# Editing a nanobody against a TfoX domain

The target is a bacterial TfoX C-terminal domain-containing protein.

Target sequence: MRERPISALPNLGPKTAEWLAAVGITSEAELRAIGPVEAWQRLKAAQPELITVNALYALHGALTNQHWAALPQDLRALLRKDAGVE

Starting nanobody, numbered sequentially along the chain: EVQLVESGGGLVQPGGSLRLSCAASGRTDSITAMAWYRQAPGKGRELVAGILDGGNTVYADSVKGRFTISRDNAKNTLYLQMNSLRPEDTAVYYCVANVRVLVSPNPLVYTFKKYWGQGTLVTVSS

This is the structural model for those sequences.
């Protein structure tokens, strides 16, 4: 199966790919099947002091081909609500 | 907006087979991925298998070679063929759909929402 490595997706790099692998997410297809909110929740549960909402925006942007800093405020608020942050 | 109904669970002996089905209805044209999750007693939910809109599939290591996910787009039905079943496969199996949801038309922005079925129990026991 040909996929991009997770570290080649927008906003994501080798460290994030390692973190995702540690919670059972090793491919782009797995990340898309799980979705950005659940992926973030796994990361947050594994490393609550390190993982912030910026990672949530990064994961969403990775799957929608958007830079995380460019996500509209309303989308960021919706992602936080869906992730259980607010 | 999307409703998911699972069926096909039951009691089966080790080494046996079952086929799970999940009928999707509602706004199914926005589904980007479908998946089977399972939750064994005393454990968290885990992804078993997933299929993307383009047909790519993923499987948990513990089920590779034994389970096959497929989707019939004409019937909006997701299937999980489970072969060579083991006692550790005992769990409630959930159908899940990831749906693309419009957030803003200008600029055009989407997010994702996950819908869950009610679950169907699979018990593998002698």

All structures and binding effects described here are computed predictions, not measurements.

## Round 1

Q: What do A33T in the binder's CDR1 loop and N98R in CDR3 do?

A: Predicted affinity falls sharply, so the start remains the running best. Binder Asn98 hydrogen-bonds to the backbone of target Arg32 and Ala33, which the binder's own Ala33 grazes. The variant has no reliable modelled pose. Either larger side chain could crowd this spot.

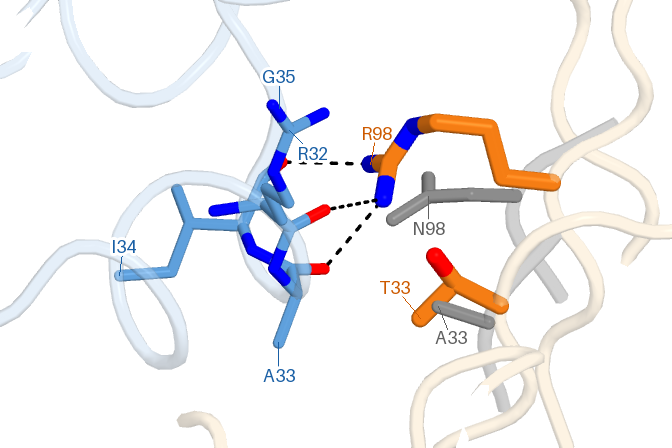
A33T and N98R near target Arg32 to Gly35, with old side chains gray, new ones orange and target residues blue. Only one of the repeated predictions is pictured each time, with dashes for its possible hydrogen bonds; the description keeps to bonds found in a majority of the models.

## Round 2

Q: How do T57D and Y59I, both in CDR2, fare?

A: Predicted affinity is about level, and neither edit is kept. Position 57 makes no lasting contact either way, and isoleucine at 59 gives up only a faint touch on target Glu30.

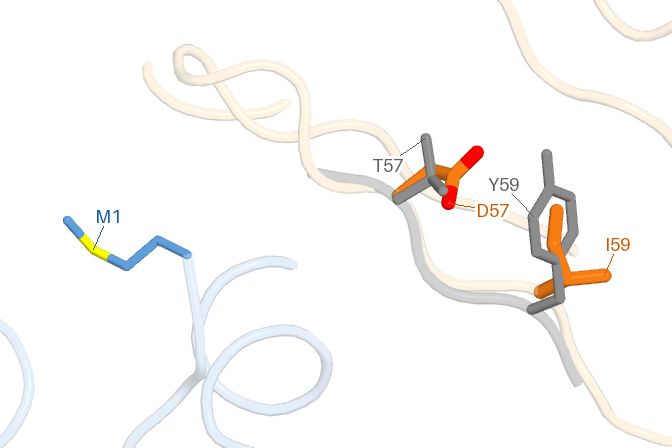
T57D and Y59I, with target Met1.

## Round 3

Q: What follows from Y110F, which removes a hydroxyl in CDR3?

A: Predicted affinity rises, making this the running best. Phe110 keeps the backbone hydrogen bond to target His60 and now also rests against target Thr64. The less polar ring may settle more easily beside that threonine's methyl group.

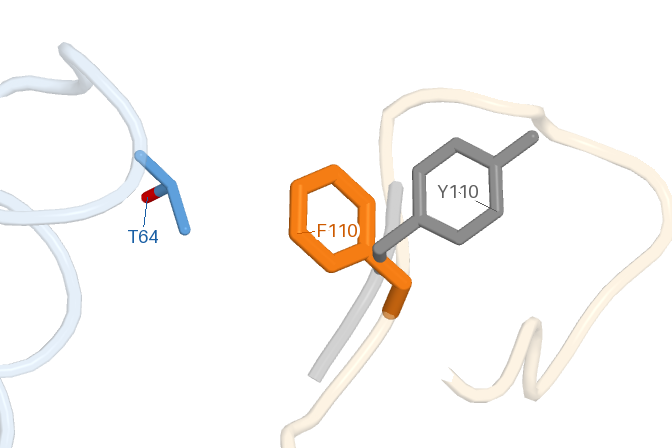
Y110F beside target Thr64.

## Round 4

Q: What about L108I with F110W in CDR3?

A: This is expected to be a weaker binder and is dropped. Position 108 loses a light touch on target Gln66. Trp110 keeps the backbone bond but loses the Thr64 packing, although binder Phe112 gains target Leu63. The bigger ring may fit poorly, but either edit could be responsible.

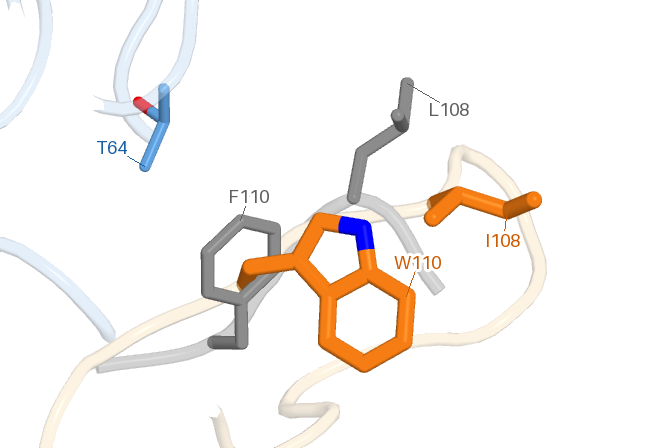
L108I and F110W, with target Thr64.

## Round 5

Q: Does D29S in CDR1 change the prediction?

A: Predicted affinity hardly moves, and the binder keeps Asp29. Neither side chain holds a contact with the target, which probably explains why removing the charge matters little.

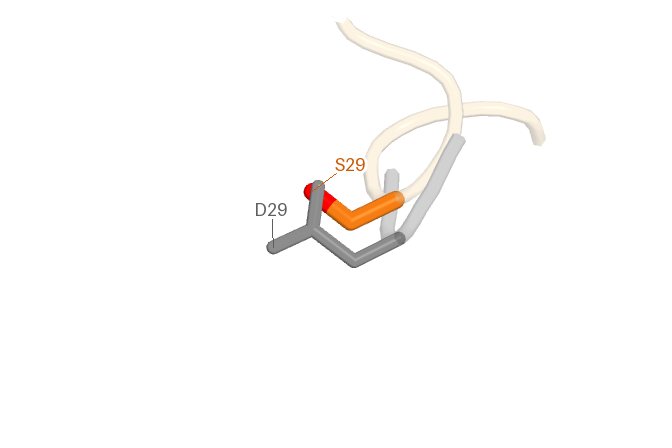
D29S, with no target residue near enough to draw.

## Round 6

Q: What is the effect of L52M in CDR2?

A: Predicted affinity falls steeply, so Leu52 stays. The leucine lies against target Ala29, Arg32 and Ala33, whereas the methionine variant cannot be placed with confidence. Both residues are hydrophobic, suggesting that shape matters: methionine is longer and unbranched.

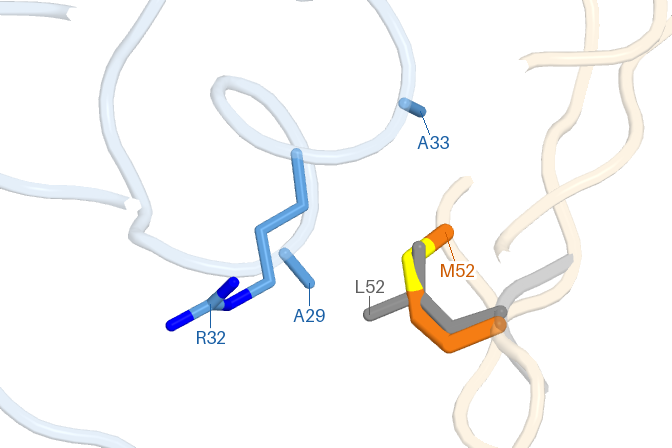
L52M beside target Ala29, Arg32 and Ala33.

## Round 7

Q: How does CDR3 respond to S104T with F110Y?

A: A weaker binder is expected, and the running best stands. Position 104 stops brushing target Asp74, Tyr110 gives up the Thr64 packing, and binder Asn98 loses its bond to target Arg32. Undoing round 3 plausibly explains the fall, though S104T may contribute.

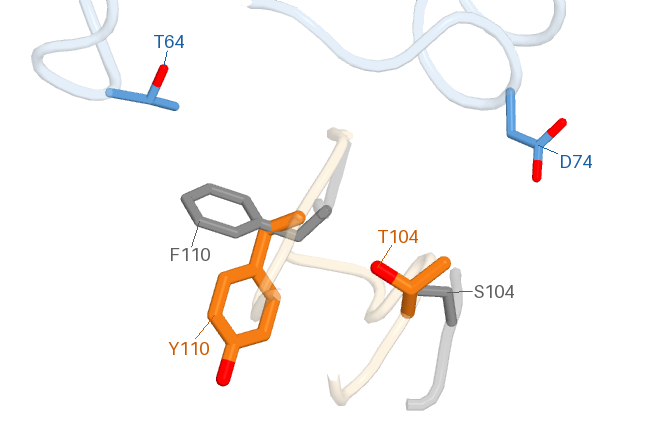
S104T and F110Y, with target Thr64 and Asp74.

## Round 8

Q: And if F110Y comes with the neighbouring T111I?

A: Predicted affinity falls, and both are set aside. Ile111 meets target Leu78 as threonine does, but Tyr110 again loses Thr64. Binder Asn98 and Val103 lose their holds on target Arg32 and Leu78 respectively, while Phe112 gains Leu63. Tyrosine is the recurring suspect, leaving isoleucine's effect unclear.

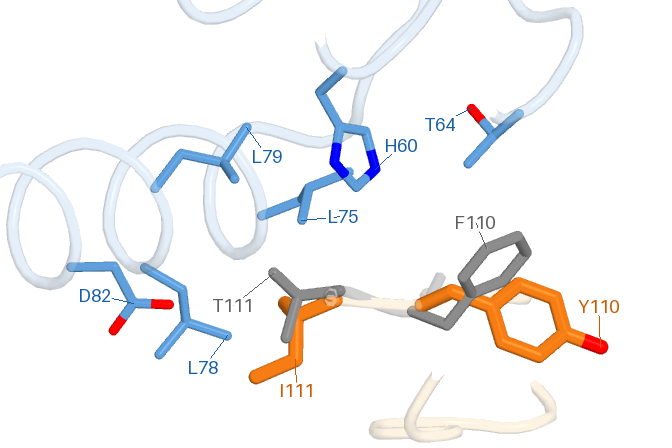
F110Y and T111I near target His60, Thr64 and Leu78.

## Round 9

Q: What comes of G50L and V58K in CDR2?

A: The variant is expected to be a far weaker binder and is discarded. Binder Gly50 just reaches target Ala33, and Val58 sits against target Ala29 and Glu30. No dependable pose survives the edits. Leucine may lack room where glycine fits, and a long, charged lysine may replace valine's compact packing poorly.

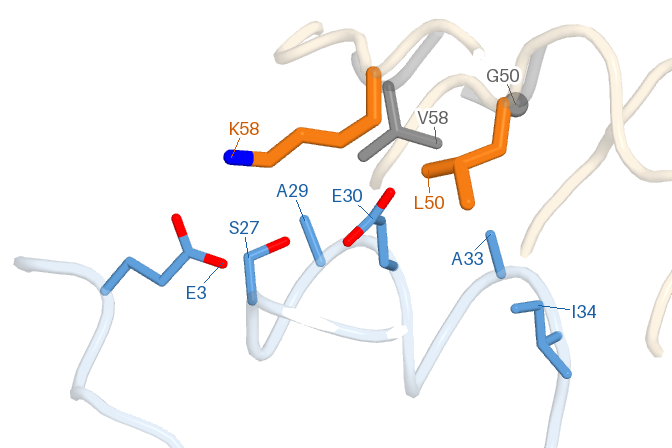
G50L and V58K laid onto the earlier design's pose, near target Ala29, Glu30 and Ala33.

## Round 10

Q: How do L52N in CDR2 and N98L in CDR3 fare together?

A: Predicted affinity falls a long way, and neither is carried forward. The pose becomes uncertain. Leucine's side chain cannot make Asn98's hydrogen bonds to the target backbone, and asparagine at 52 offers less nonpolar surface to target Ala29. Either change could account for the loss.

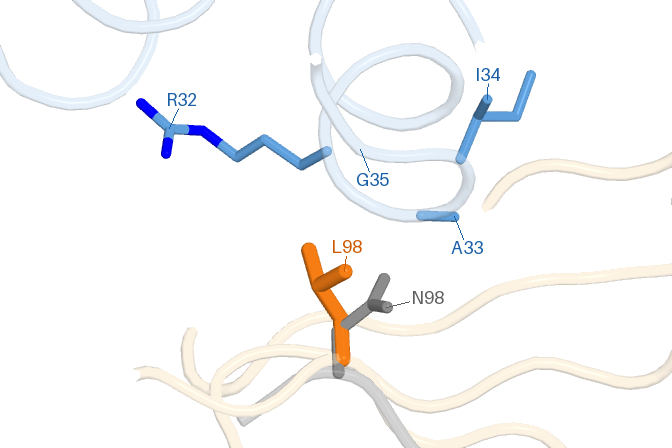
N98L beside target Arg32 to Gly35.

## Round 11

Q: What does V58L, one extra carbon in CDR2, do?

A: It is expected to give a weaker binder, so Val58 remains. Both residues lie against target Ala29 and Glu30, and the contacts do not explain the difference.

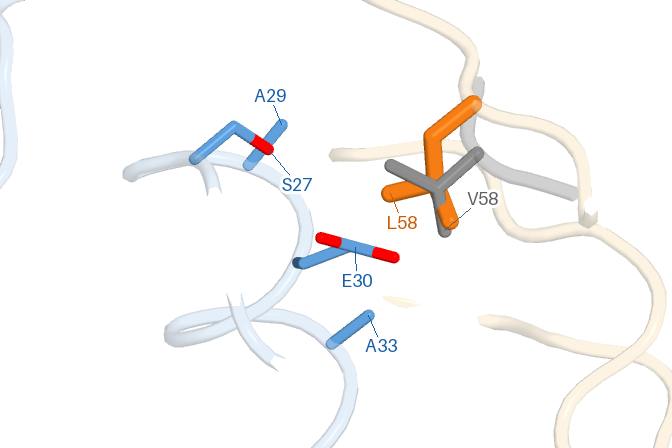
V58L beside target Ala29 and Glu30.

## Round 12

Q: What happens when L52F puts a ring in CDR2?

A: Predicted affinity falls heavily, and the edit is rejected. Leucine's fit against target Ala29, Arg32 and Ala33 gives way to an uncertain pose. Together with methionine, this suggests limited room against that helix.

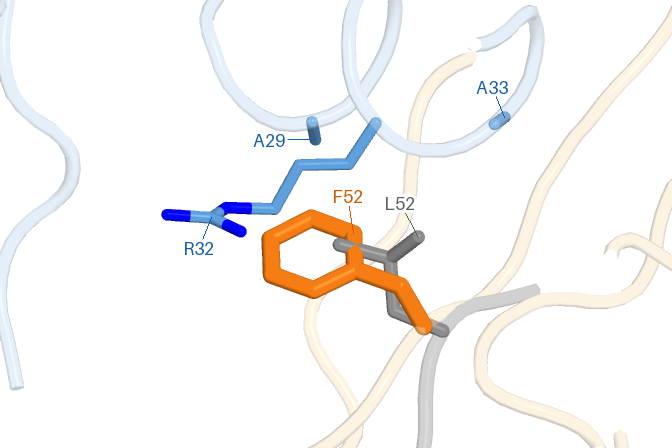
L52F beside target Ala29, Arg32 and Ala33.

## Round 13

Q: Where do L52T in CDR2 and T111I in CDR3 lead?

A: The pair is expected to make a stronger binder and becomes the running best. Thr52 keeps target Ala29 and Arg32 but releases Ala33, while Ile111 only skims Leu78 and its neighbours. Elsewhere, binder Leu47 gains target Glu30, and Phe112 gains Leu63. A smaller residue at 52 may let the surfaces settle closer, but neither edit is tested alone.

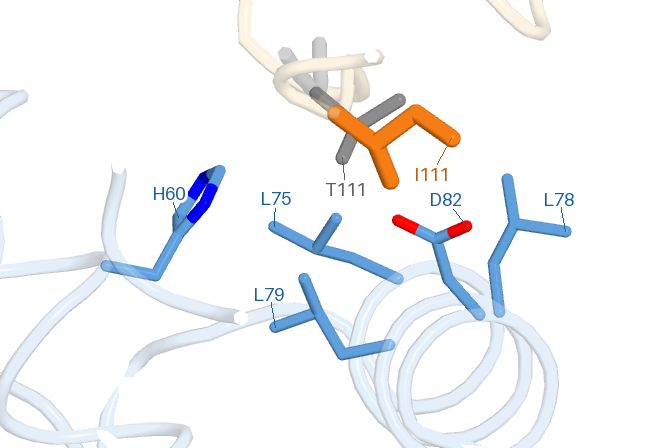
T111I among target His60, Leu75, Leu78, Leu79 and Asp82.

## Round 14

Q: What does a positive charge in CDR3, I111R, bring?

A: Predicted affinity is essentially unchanged, so Ile111 stays. In place of isoleucine's glancing contacts, arginine lies along target Leu78 and forms a salt bridge with Asp82, and binder Val103 gains target Leu75. The cost of stripping water from the charges may offset these gains.

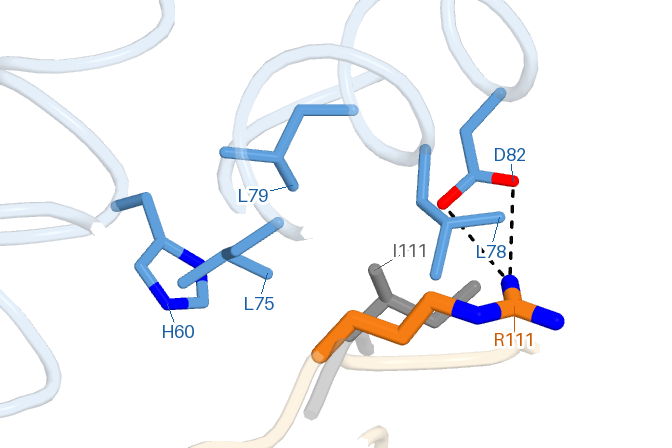
I111R near target Leu78 and Asp82.

## Round 15

Q: How does CDR2 take G50N with V58N?

A: A much weaker binder is expected, leaving the running best in place. No trustworthy pose emerges. Asparagine at 50 may crowd target Ala33, while at 58 it puts a polar amide where valine meets target Ala29 and Glu30. The two effects cannot be separated.

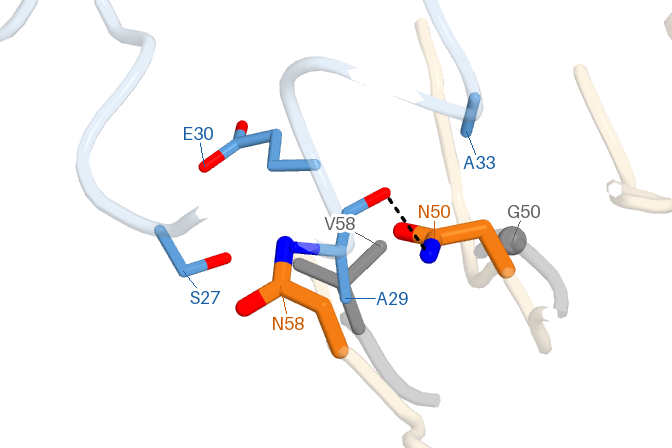
G50N and V58N near target Ala29, Glu30 and Ala33.

## Round 16

Q: What about A33W in the binder's CDR1?

A: Predicted affinity falls sharply, and alanine is retained. Its methyl group lightly touches target Arg32 and Ala33, while the tryptophan variant finds no convincing pose. A light contact need not mean spare room, and the large ring probably clashes.

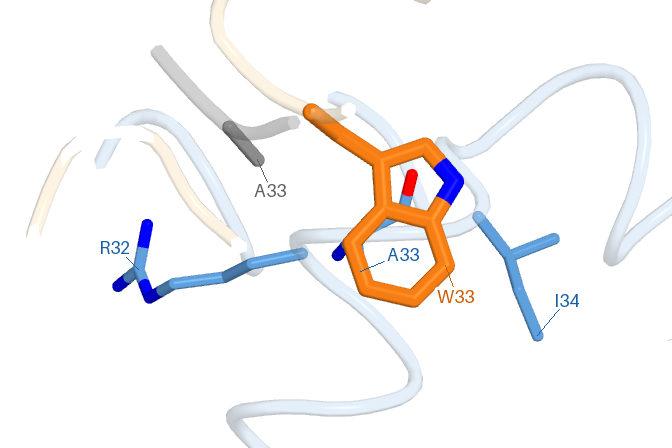
A33W beside target Arg32, Ala33 and Ile34.

## Round 17

Q: What results from G50W in CDR2 with N98K in CDR3?

A: This is expected to be a far weaker binder and is not kept. The complex cannot be modelled reliably. Tryptophan may collide with target Ala33, and lysine may be too long to reproduce Asn98's bonds to the target backbone.

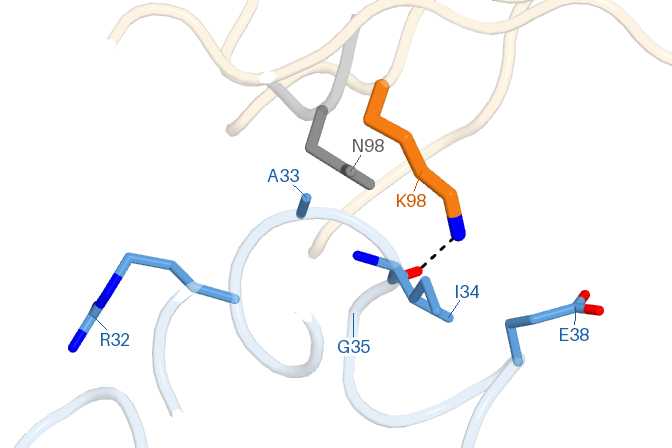
N98K near target Arg32 to Gly35 and Glu38.

## Round 18

Q: How do F110T and I111R combine in CDR3?

A: Predicted affinity rises, and both join the running best. Thr110 gives up phenylalanine's backbone bond to target His60 and its packing against His60 and Thr64, only grazing His60 and Leu75. Arg111 again engages target Leu78 and Asp82, and binder Arg100 now meets Thr64. Since I111R alone is neutral, F110T appears to help when arginine is present, perhaps by letting the loop resettle.

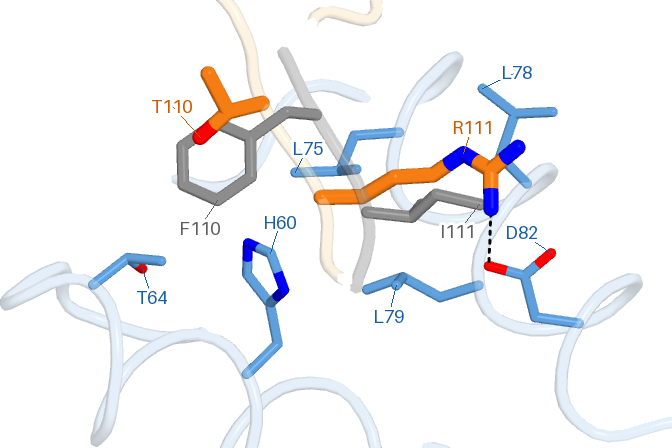
F110T and I111R near target His60, Thr64, Leu78 and Asp82.

## What this target wants

The overall best design: EVQLVESGGGLVQPGGSLRLSCAASGRTDSITAMAWYRQAPGKGRELVAGITDGGNTVYADSVKGRFTISRDNAKNTLYLQMNSLRPEDTAVYYCVANVRVLVSPNPLVTRFKKYWGQGTLVTVSS

It carries L52T, Y110T and T111R relative to the start and is expected to be a far stronger binder, with a confidently modelled interface.

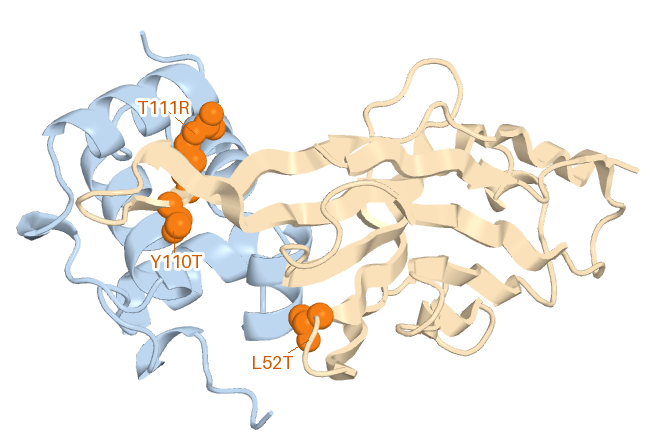
The final complex, with the target pale blue, the binder pale orange and side chains that differ from the start as orange spheres.

Against target Ala29 to Ile34, the predictions favor compact binder residues: threonine at 52, valine at 58, and asparagine at 98 to bond with the backbone. Binder Ala33 and Gly50 seem best left small, although 50 and 98 are only ever edited alongside other positions. Framework Leu47 adds hydrophobic packing, and Asn56 bonds to the backbone of target Met1. Target Glu38 takes a hydrogen bond from Tyr37 and a salt bridge from Lys114.

On the helices spanning target His60 to Asp82, the favored design uses mostly nonpolar CDR3 contacts. Phe112 covers target Pro36, His60, Leu63 and Thr64, Val103 meets Leu78, and Val109 meets Leu75. Arg100 rests on target Thr64, and Arg111 pairs with Asp82, preferably with threonine at 110.

The predictions argue against bulk at binder 33 or 50, methionine or phenylalanine at 52, and replacing Val58 or Asn98. Edits at binder 29, 57 and 59, which make little or no contact, leave predicted affinity about the same.